# Designing a minibinder against an IS200-like transposase domain

The most distinctive residue at this site is a phenylalanine on one of the target's strands, surrounded in the starting model by side chains from the binder's helix and strands. The target was a transposase IS200-like domain-containing protein, and the binder had 84 residues. Nothing here was made or tested, so every structure and binding effect is a prediction.

Target sequence: MDYQHTQNKVYLINYHLIWCPKRRKKVLTGDIKTRLEQIINEVAEQKEIRILALEVMPDHIHIFVSSHPNILIHNLIKAFKRRSSNLLRKEFPELLKLPSLWTHSYFVSTAGNVSSETIQKYIEAQNKQ

Starting binder: EEDEEEDEEEELKDMLPLKNIMLSKVRKILKKRIKKNNNNGGFTTIIYMVRDPGDYDDDDDDDDDDDDDDDEIVEKYVVEVEAQ

A model of the two together, with the target as the first chain:
């Protein structure tokens, strides 16, 4: 068996992710916003995920990411939410007034570049029993 | 867990305004792809609203447990952008 090269075809899936703080409170401002951006970038680097765009608004966050198919998108989202909630609530005690930093929900969509059929099956499989 | 149903209703109120934000972003990108590729058809995609009942506040690691797959697709929104 002579195997010199692994292939190099498209492995990346682009996702739009949007979620918000509990009660959609406008807390993602000032130093909290700056710190949140740092945390998101750190998690992405650790997971080897490329952030194509990151937009933090006072009451929501939008992340446009390029991710390898073997990373389950819900695990990536959990990593973003868990790490940021943990650090931000420790560093900014005013966030402890909320029962949790983030909602349990998020919006996800592809960039429309790949068969939505493939992505749909992937997302639905994550939600299947 | 007994408050889970009320929490879901309040969470929908929190999330619904974000639907329009997501629609706007997705449509914008699809319109750019239509123009860039000189595509005379159009694009369709789906926006999913997903609920993840995990607790985000109580750990300092990110992958040390069995991931239970109880995420739930709450809504699907079909987005169609037509070529111009």

That phenylalanine is target F107. The binder's helix lay across it and target I18, while the binder's first strand paired with the backbone of target Y106 and V108. All mutations below are in the binder.

## Step 1: D14E, I47E, G54S

The prediction was that, should D14E, I47E and G54S be made, recognition of the target would deteriorate sharply. No reliable complex emerged. Helix residue D14 had hydrogen-bonded to target R23, strand residue I47 had rested against target F107, and loop residue G54 had bonded to target H104. A charge beside the phenylalanine was a plausible culprit, though not isolated.

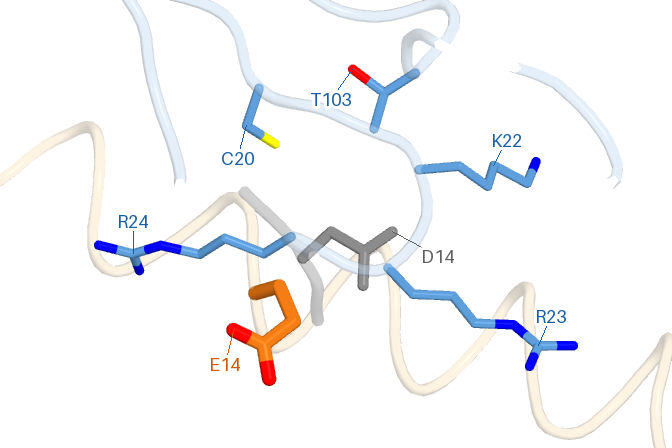
D14E near target K22, R23 and R24, with the old side chain gray, the new one orange and target residues blue. Dashes in these pictures mark polar contacts in a single prediction; the discussion ignores those that don't recur across predictions.

## Step 2: R33W

The R33W variant's affinity was estimated to be close to that of the running best. On the helix, arginine had bonded to the backbone of target G112, whereas tryptophan leaned on target V114, T118 and Y122. Nonpolar contact apparently offset the lost bond, and R33 stayed.

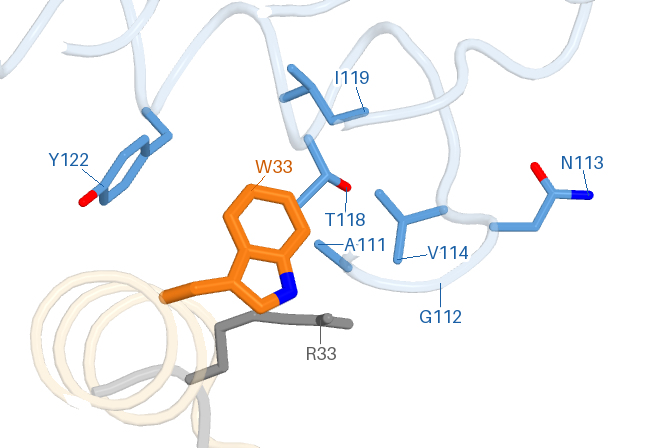
R33W with target G112, V114, T118 and Y122.

## Step 3: K19Y, I21N, T44Q

With K19Y, I21N and T44Q applied, predicted binding was greatly reduced, and the binder could not be placed with confidence. On the helix, K19 had touched target F107 and I21 had covered target I18 and H60; strand residue T44 only grazed the target. Polar asparagine may have suited the I18 patch poorly.

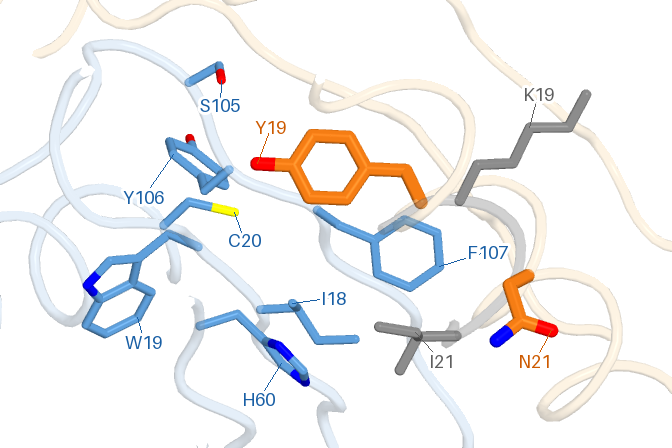
K19Y and I21N with target I18, H60 and F107.

## Step 4: E11D

Bottom line on E11D: improved predicted binding. This helix residue gave up its hydrogen bond to target S105, kept the one to the backbone of target H104, and gained a salt bridge with target K22. The shorter side chain seemed to position its charge better for the lysine. Binder M15 also reached target W19 and C20. E11D was carried into the running best.

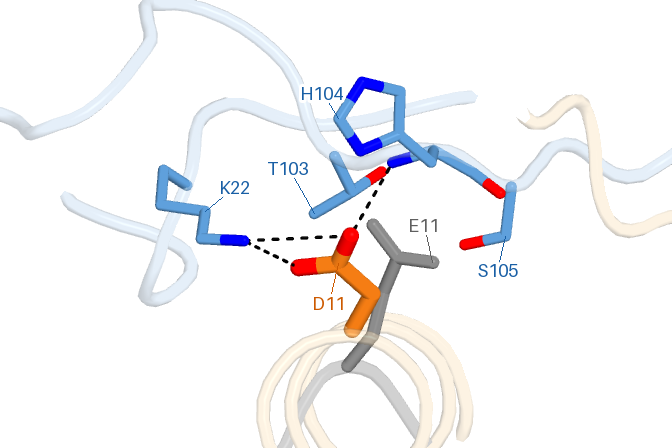
E11D with target K22, H104 and S105.

## Step 5: E2Y, M15F, I47G, D55N

Once E2Y, M15F, I47G and D55N were introduced, the design became a much weaker binder in the model. Unlike flexible methionine, F15 on the helix missed target W19 and C20, and glycine at 47 left no side chain to cover target F107. Either could have been costly, while loop positions 2 and 55 had little contact to lose.

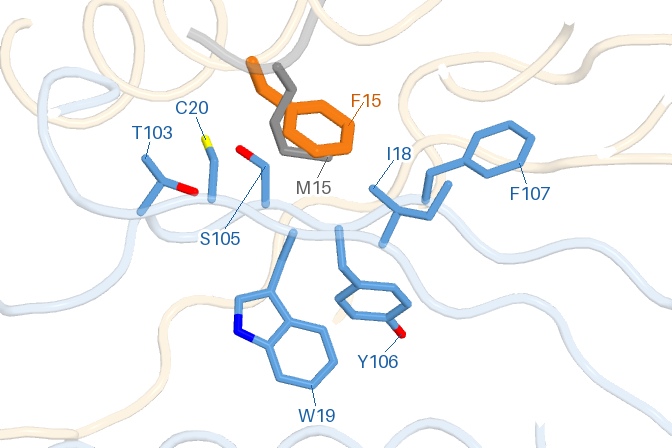
M15F with target W19, C20, Y106 and F107.

## Step 6: P17Q, I47Y, Y48I

For predicted binding, the combination of P17Q, I47Y and Y48I was strongly detrimental. Q17 on the helix gained a hydrogen bond to target R24, and Y47 gained one to target H16 but left F107. I48 kept its strand pairing yet lost the tyrosine's contacts with target S116, I119 and Q120. The new bonds apparently could not repay the lost packing.

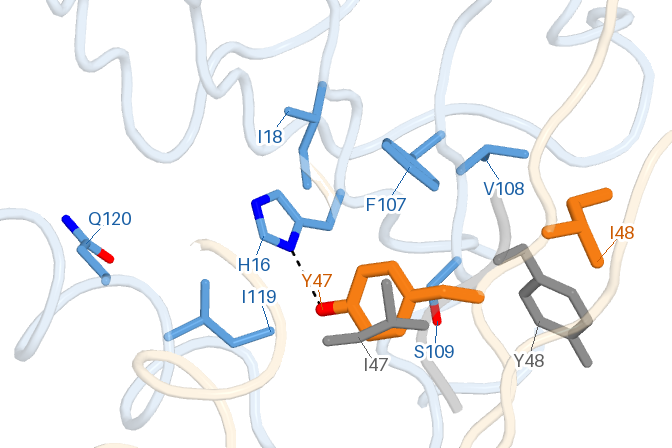
Y48I and I47Y with target H16, F107, I119 and Q120.

## Step 7: D7E, P17E, I47L

Recognition was expected to deteriorate should D7E, P17E and I47L be made. On the helix, E7 kept the salt bridge to target K22 and E17 added one to target R24. However, L47 lost target S109, and binder M22 lost target H16, V108 and S109. Looser central packing may have outweighed the extra charge pair.

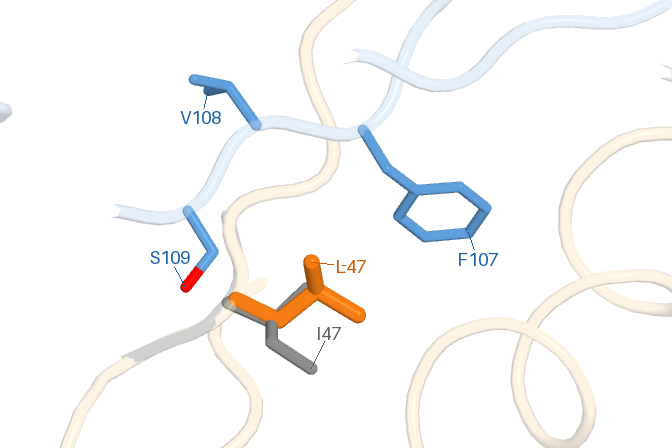
I47L with target F107, V108 and S109.

## Step 8: T45Q, R51S, D67K

The variant with T45Q, R51S and D67K had an estimated affinity far below that of the running best, and no dependable binding mode. Strand residue T45 had hydrogen-bonded to target T110 and S116, while R51 on the strand and D67 in the loop had little or no contact. Glutamine may have been too long for position 45, but the cause was unresolved.

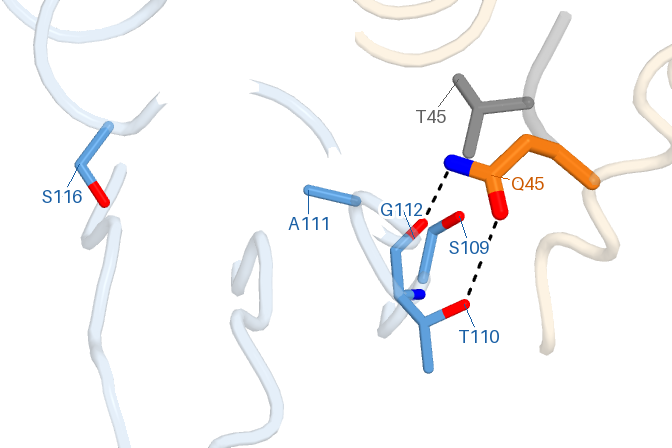
T45Q with target S109, T110 and S116.

## Step 9: K25E, I47L, V50R, K76E

With K25E, I47L, V50R and K76E applied, modelled binding was sharply reduced. Reversing the charge at helix position 25 removed the salt bridge to target E55, and probably introduced repulsion. R50 kept its strand pairing but put a charge beside target Y106 and V108. L47 retained the isoleucine's partners, and position 76, on the second strand, had been marginal already.

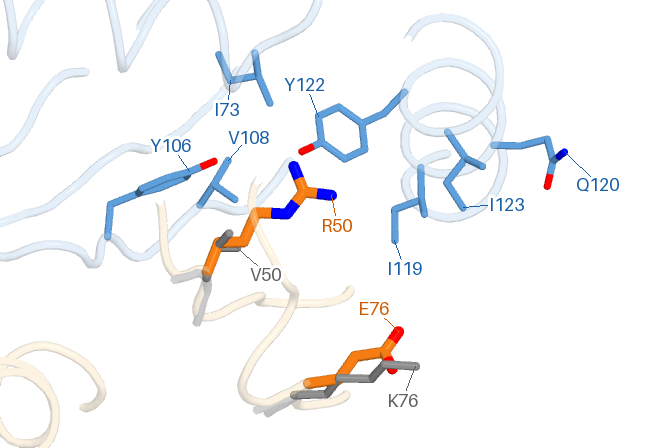
V50R and K76E with target Y106, V108, Q120 and I123.

## Step 10: D7E

Bottom line on D7E: predicted binding unaffected. Either acid formed the salt bridge to target K22, so charge seemed to matter more than length here. This also pointed to the other mutations as the trouble in step 7. D7 stayed.

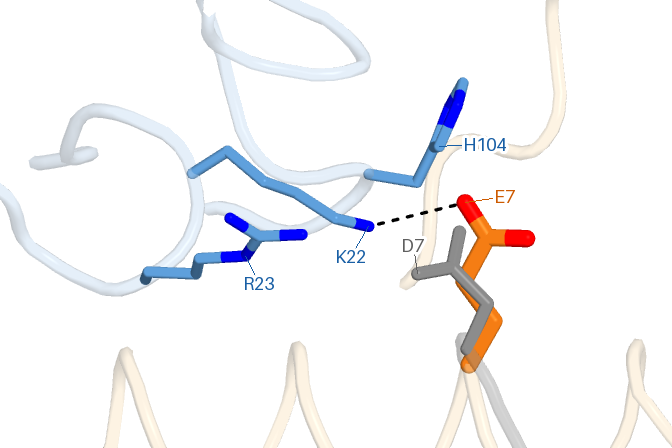
D7E with target K22, R23 and H104.

## Step 11: M49Y

Once M49Y was introduced, the binder was predicted to be neither tighter nor weaker. On the strand, tyrosine kept methionine's contact with target F107 and added a hydrogen bond to target S105. Binder D7 lost its salt bridge to target K22, which may have cancelled the gain. The running best kept M49.

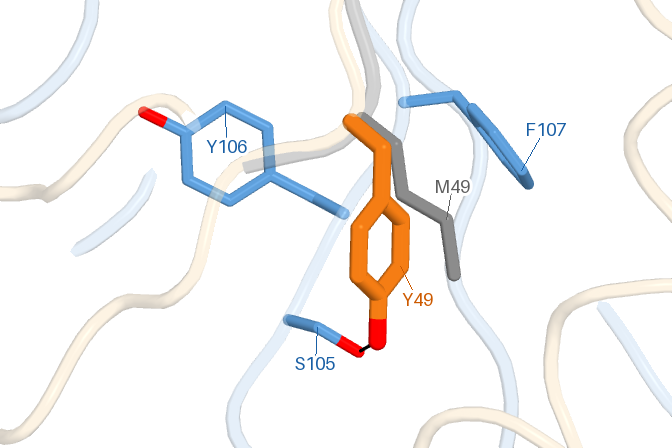
M49Y with target S105, Y106 and F107.

## Step 12: E2R, G54D, Y56F, D58Y

For computed binding, the loop mutations E2R, G54D, Y56F and D58Y were together detrimental. D54 lost the backbone hydrogen bond to target H104, and F56 lost that histidine too, although Y58 picked up target K81 and H104. Position 2 stayed clear of the target. The rearranged loop presumably fitted less well.

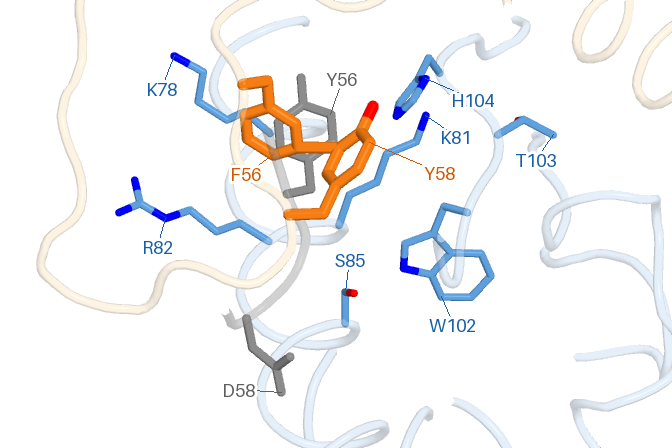
Y56F and D58Y with target K78, K81, R82 and H104, with the old binder laid onto the new pose.

## Step 13: I47V, D71Q, Y77H

Should I47V, D71Q and Y77H be made, the model indicated, recognition would deteriorate. The smaller V47 no longer reached target F107, and neither did H77 on the second strand. In the loop, Q71 kept the hydrogen bond to target Y106 but lost the one to target Q126. Reduced coverage of F107 was a reasonable suspect.

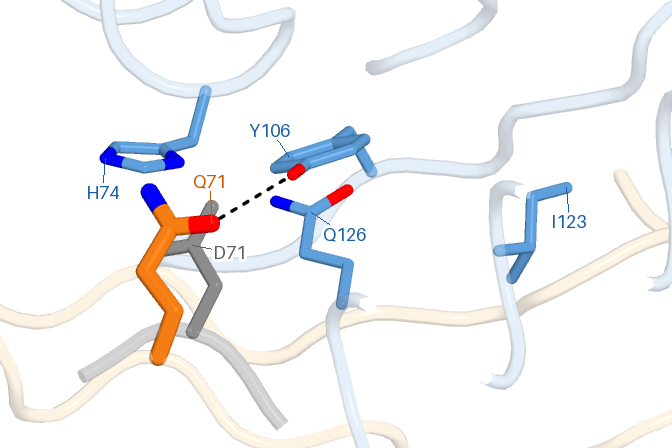
D71Q with target H74, Y106 and Q126.

## Step 14: I29T, M49F, D58N

The affinity of the variant with I29T, M49F and D58N was estimated to be higher than that of the running best. On the helix, I29 had lain against target H16 and F64; threonine instead hydrogen-bonded to H16 and touched target A111. F49 covered target S105 as well as F107, and N58 made no lasting contact. A hydroxyl suits a histidine partner, but no mutation could be credited alone. All three were carried forward.

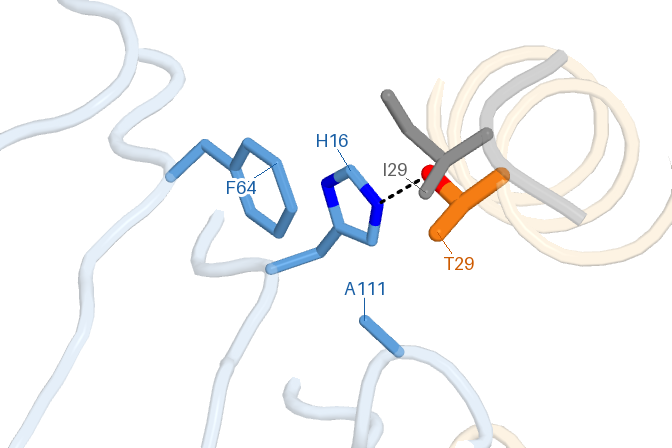
I29T with target H16, F64 and A111.

## Step 15: D7E, I21V, V26Q

With D7E, I21V and V26Q applied to the helix, binding was predicted to be much reduced. V21 fell short of target I18, and Q26 lost valine's contact with target H16. E7 made no steady contact, but D7E had been neutral earlier, so the lost nonpolar contacts were the likelier cause.

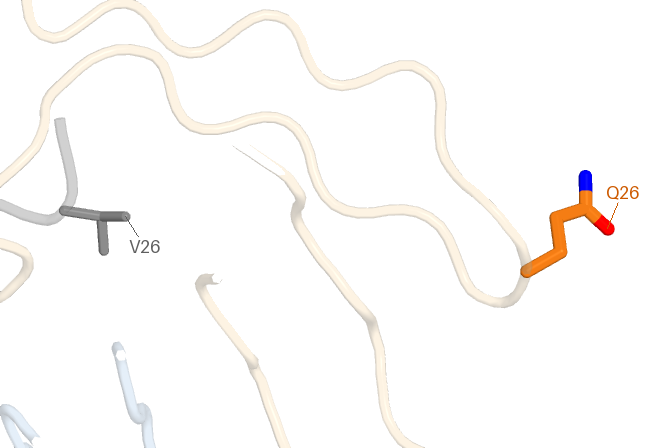
V26Q, with the old binder laid onto the new pose and no target residue close enough to draw.

## Step 16: D14E, I21Q, D52K

Bottom line on D14E, I21Q and D52K: far poorer predicted binding. E14 lost the hydrogen bond to the backbone of target R23, and Q21 only brushed target I18. In the loop, K52 kept its backbone pairing with target H104 but lost the salt bridge to target K81, as expected for like charges. Any of these could have contributed.

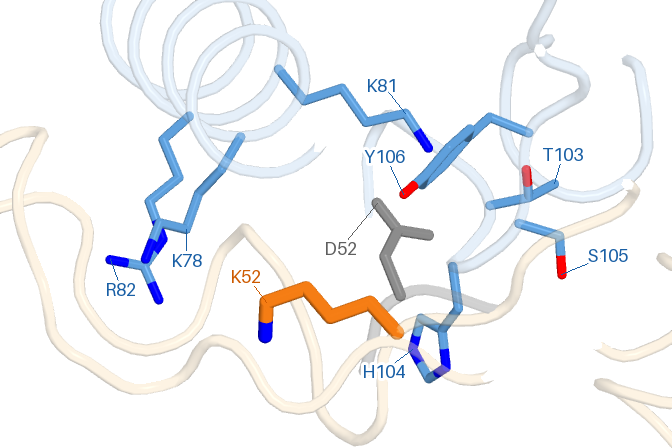
D52K with target K81, H104, S105 and Y106.

## Step 17: M22S, F43Y, D70N

Once M22S, F43Y and D70N were introduced, the design was predicted to be a far weaker binder, with no trustworthy placement. M22 had reached from the helix to target H16, I18, F107, V108 and S109, a space serine was probably too small to fill. Strand residue F43 had been peripheral, while loop residue D70 had touched target Q126 and N127.

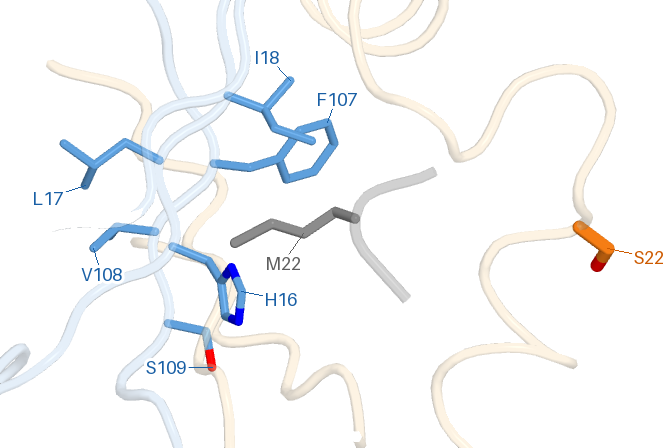
M22S with target H16, I18, F107 and V108, with the variant laid onto the earlier design's pose.

## Step 18: K19L

For predicted binding, K19L was detrimental. Both lysine and leucine touched target F107, so the local contact did not explain the result. Binder D14 lost its backbone bond to target R24 and binder R33 lost target N113, hinting that the helix had shifted. K19 stayed.

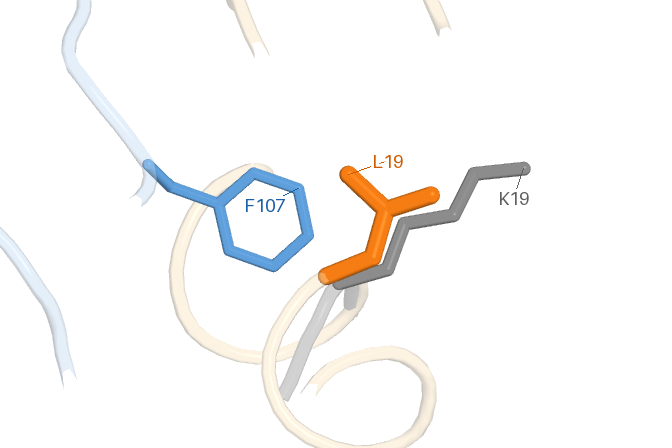
K19L beside target F107.

## Step 19: E2M, T45A, F49Y, G54V

Recognition was predicted to improve should E2M, T45A, F49Y and G54V be made. Y49 added a hydrogen bond to target S105 while still covering F107. V54 kept the backbone bond to target H104, A45 gave up the bond to target T110, and M2 made no steady contact. Tyrosine at 49 had been neutral against methionine in step 11, so the gain could not be assigned to it alone. All four were kept.

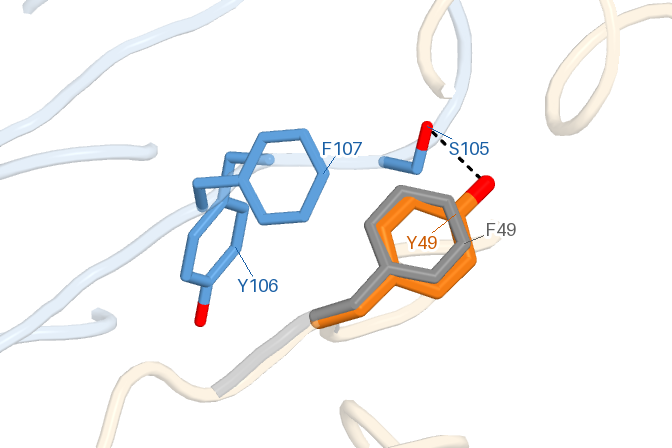
F49Y with target S105, Y106 and F107.

## The final design

Step 19 gave the best design overall, with a confidently modelled interface and far better predicted binding than the start. Its net mutations were E2M, E11D, I29T, T45A, M49Y, G54V and D58N.

Final binder: EMDEEEDEEEDLKDMLPLKNIMLSKVRKTLKKRIKKNNNNGGFTAIIYYVRDPVDYDNDDDDDDDDDDDDDEIVEKYVVEVEAQ

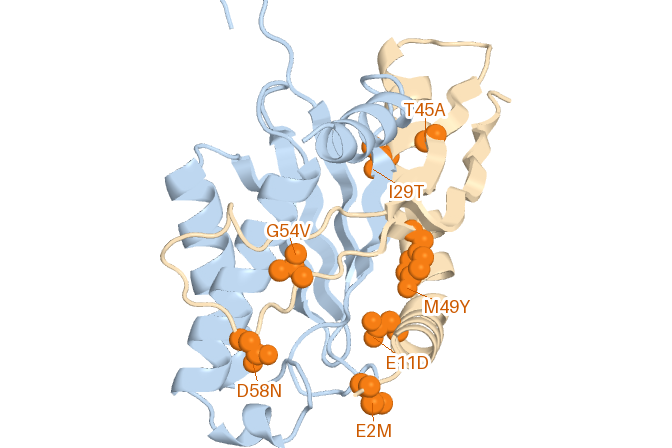
The final complex, with the target pale blue, the binder pale orange and side chains that differ from the start as orange spheres.

## What this target wants

The predictions favored nonpolar coverage of target F107 and I18, supplied by binder M15, L18, I21, M22 and I47. Beside these, binder Y48 and V50 paired with the target's strand, and Y48 also reached the target helix at I119 and Q120. Position 49 accepted methionine, phenylalanine or tyrosine.

Around that center, the models favored complementary polar groups: binder D7 and D11 for target K22, D52 for target K81, D57 for target R89, and K25 for target E55. Aspartate beat glutamate at 11, whereas either served at 7. Binder D14 and T29 supplied hydrogen bonds to target R23 and H16.

The predictions argued against leucine at 19, shrinking the central side chains or making them polar, and reversing the charge at 25 or 52. Every variant that changed I21 or I47 scored worse. Apart from K19L, these warnings came from grouped mutations, so they mark likely risks rather than isolated effects.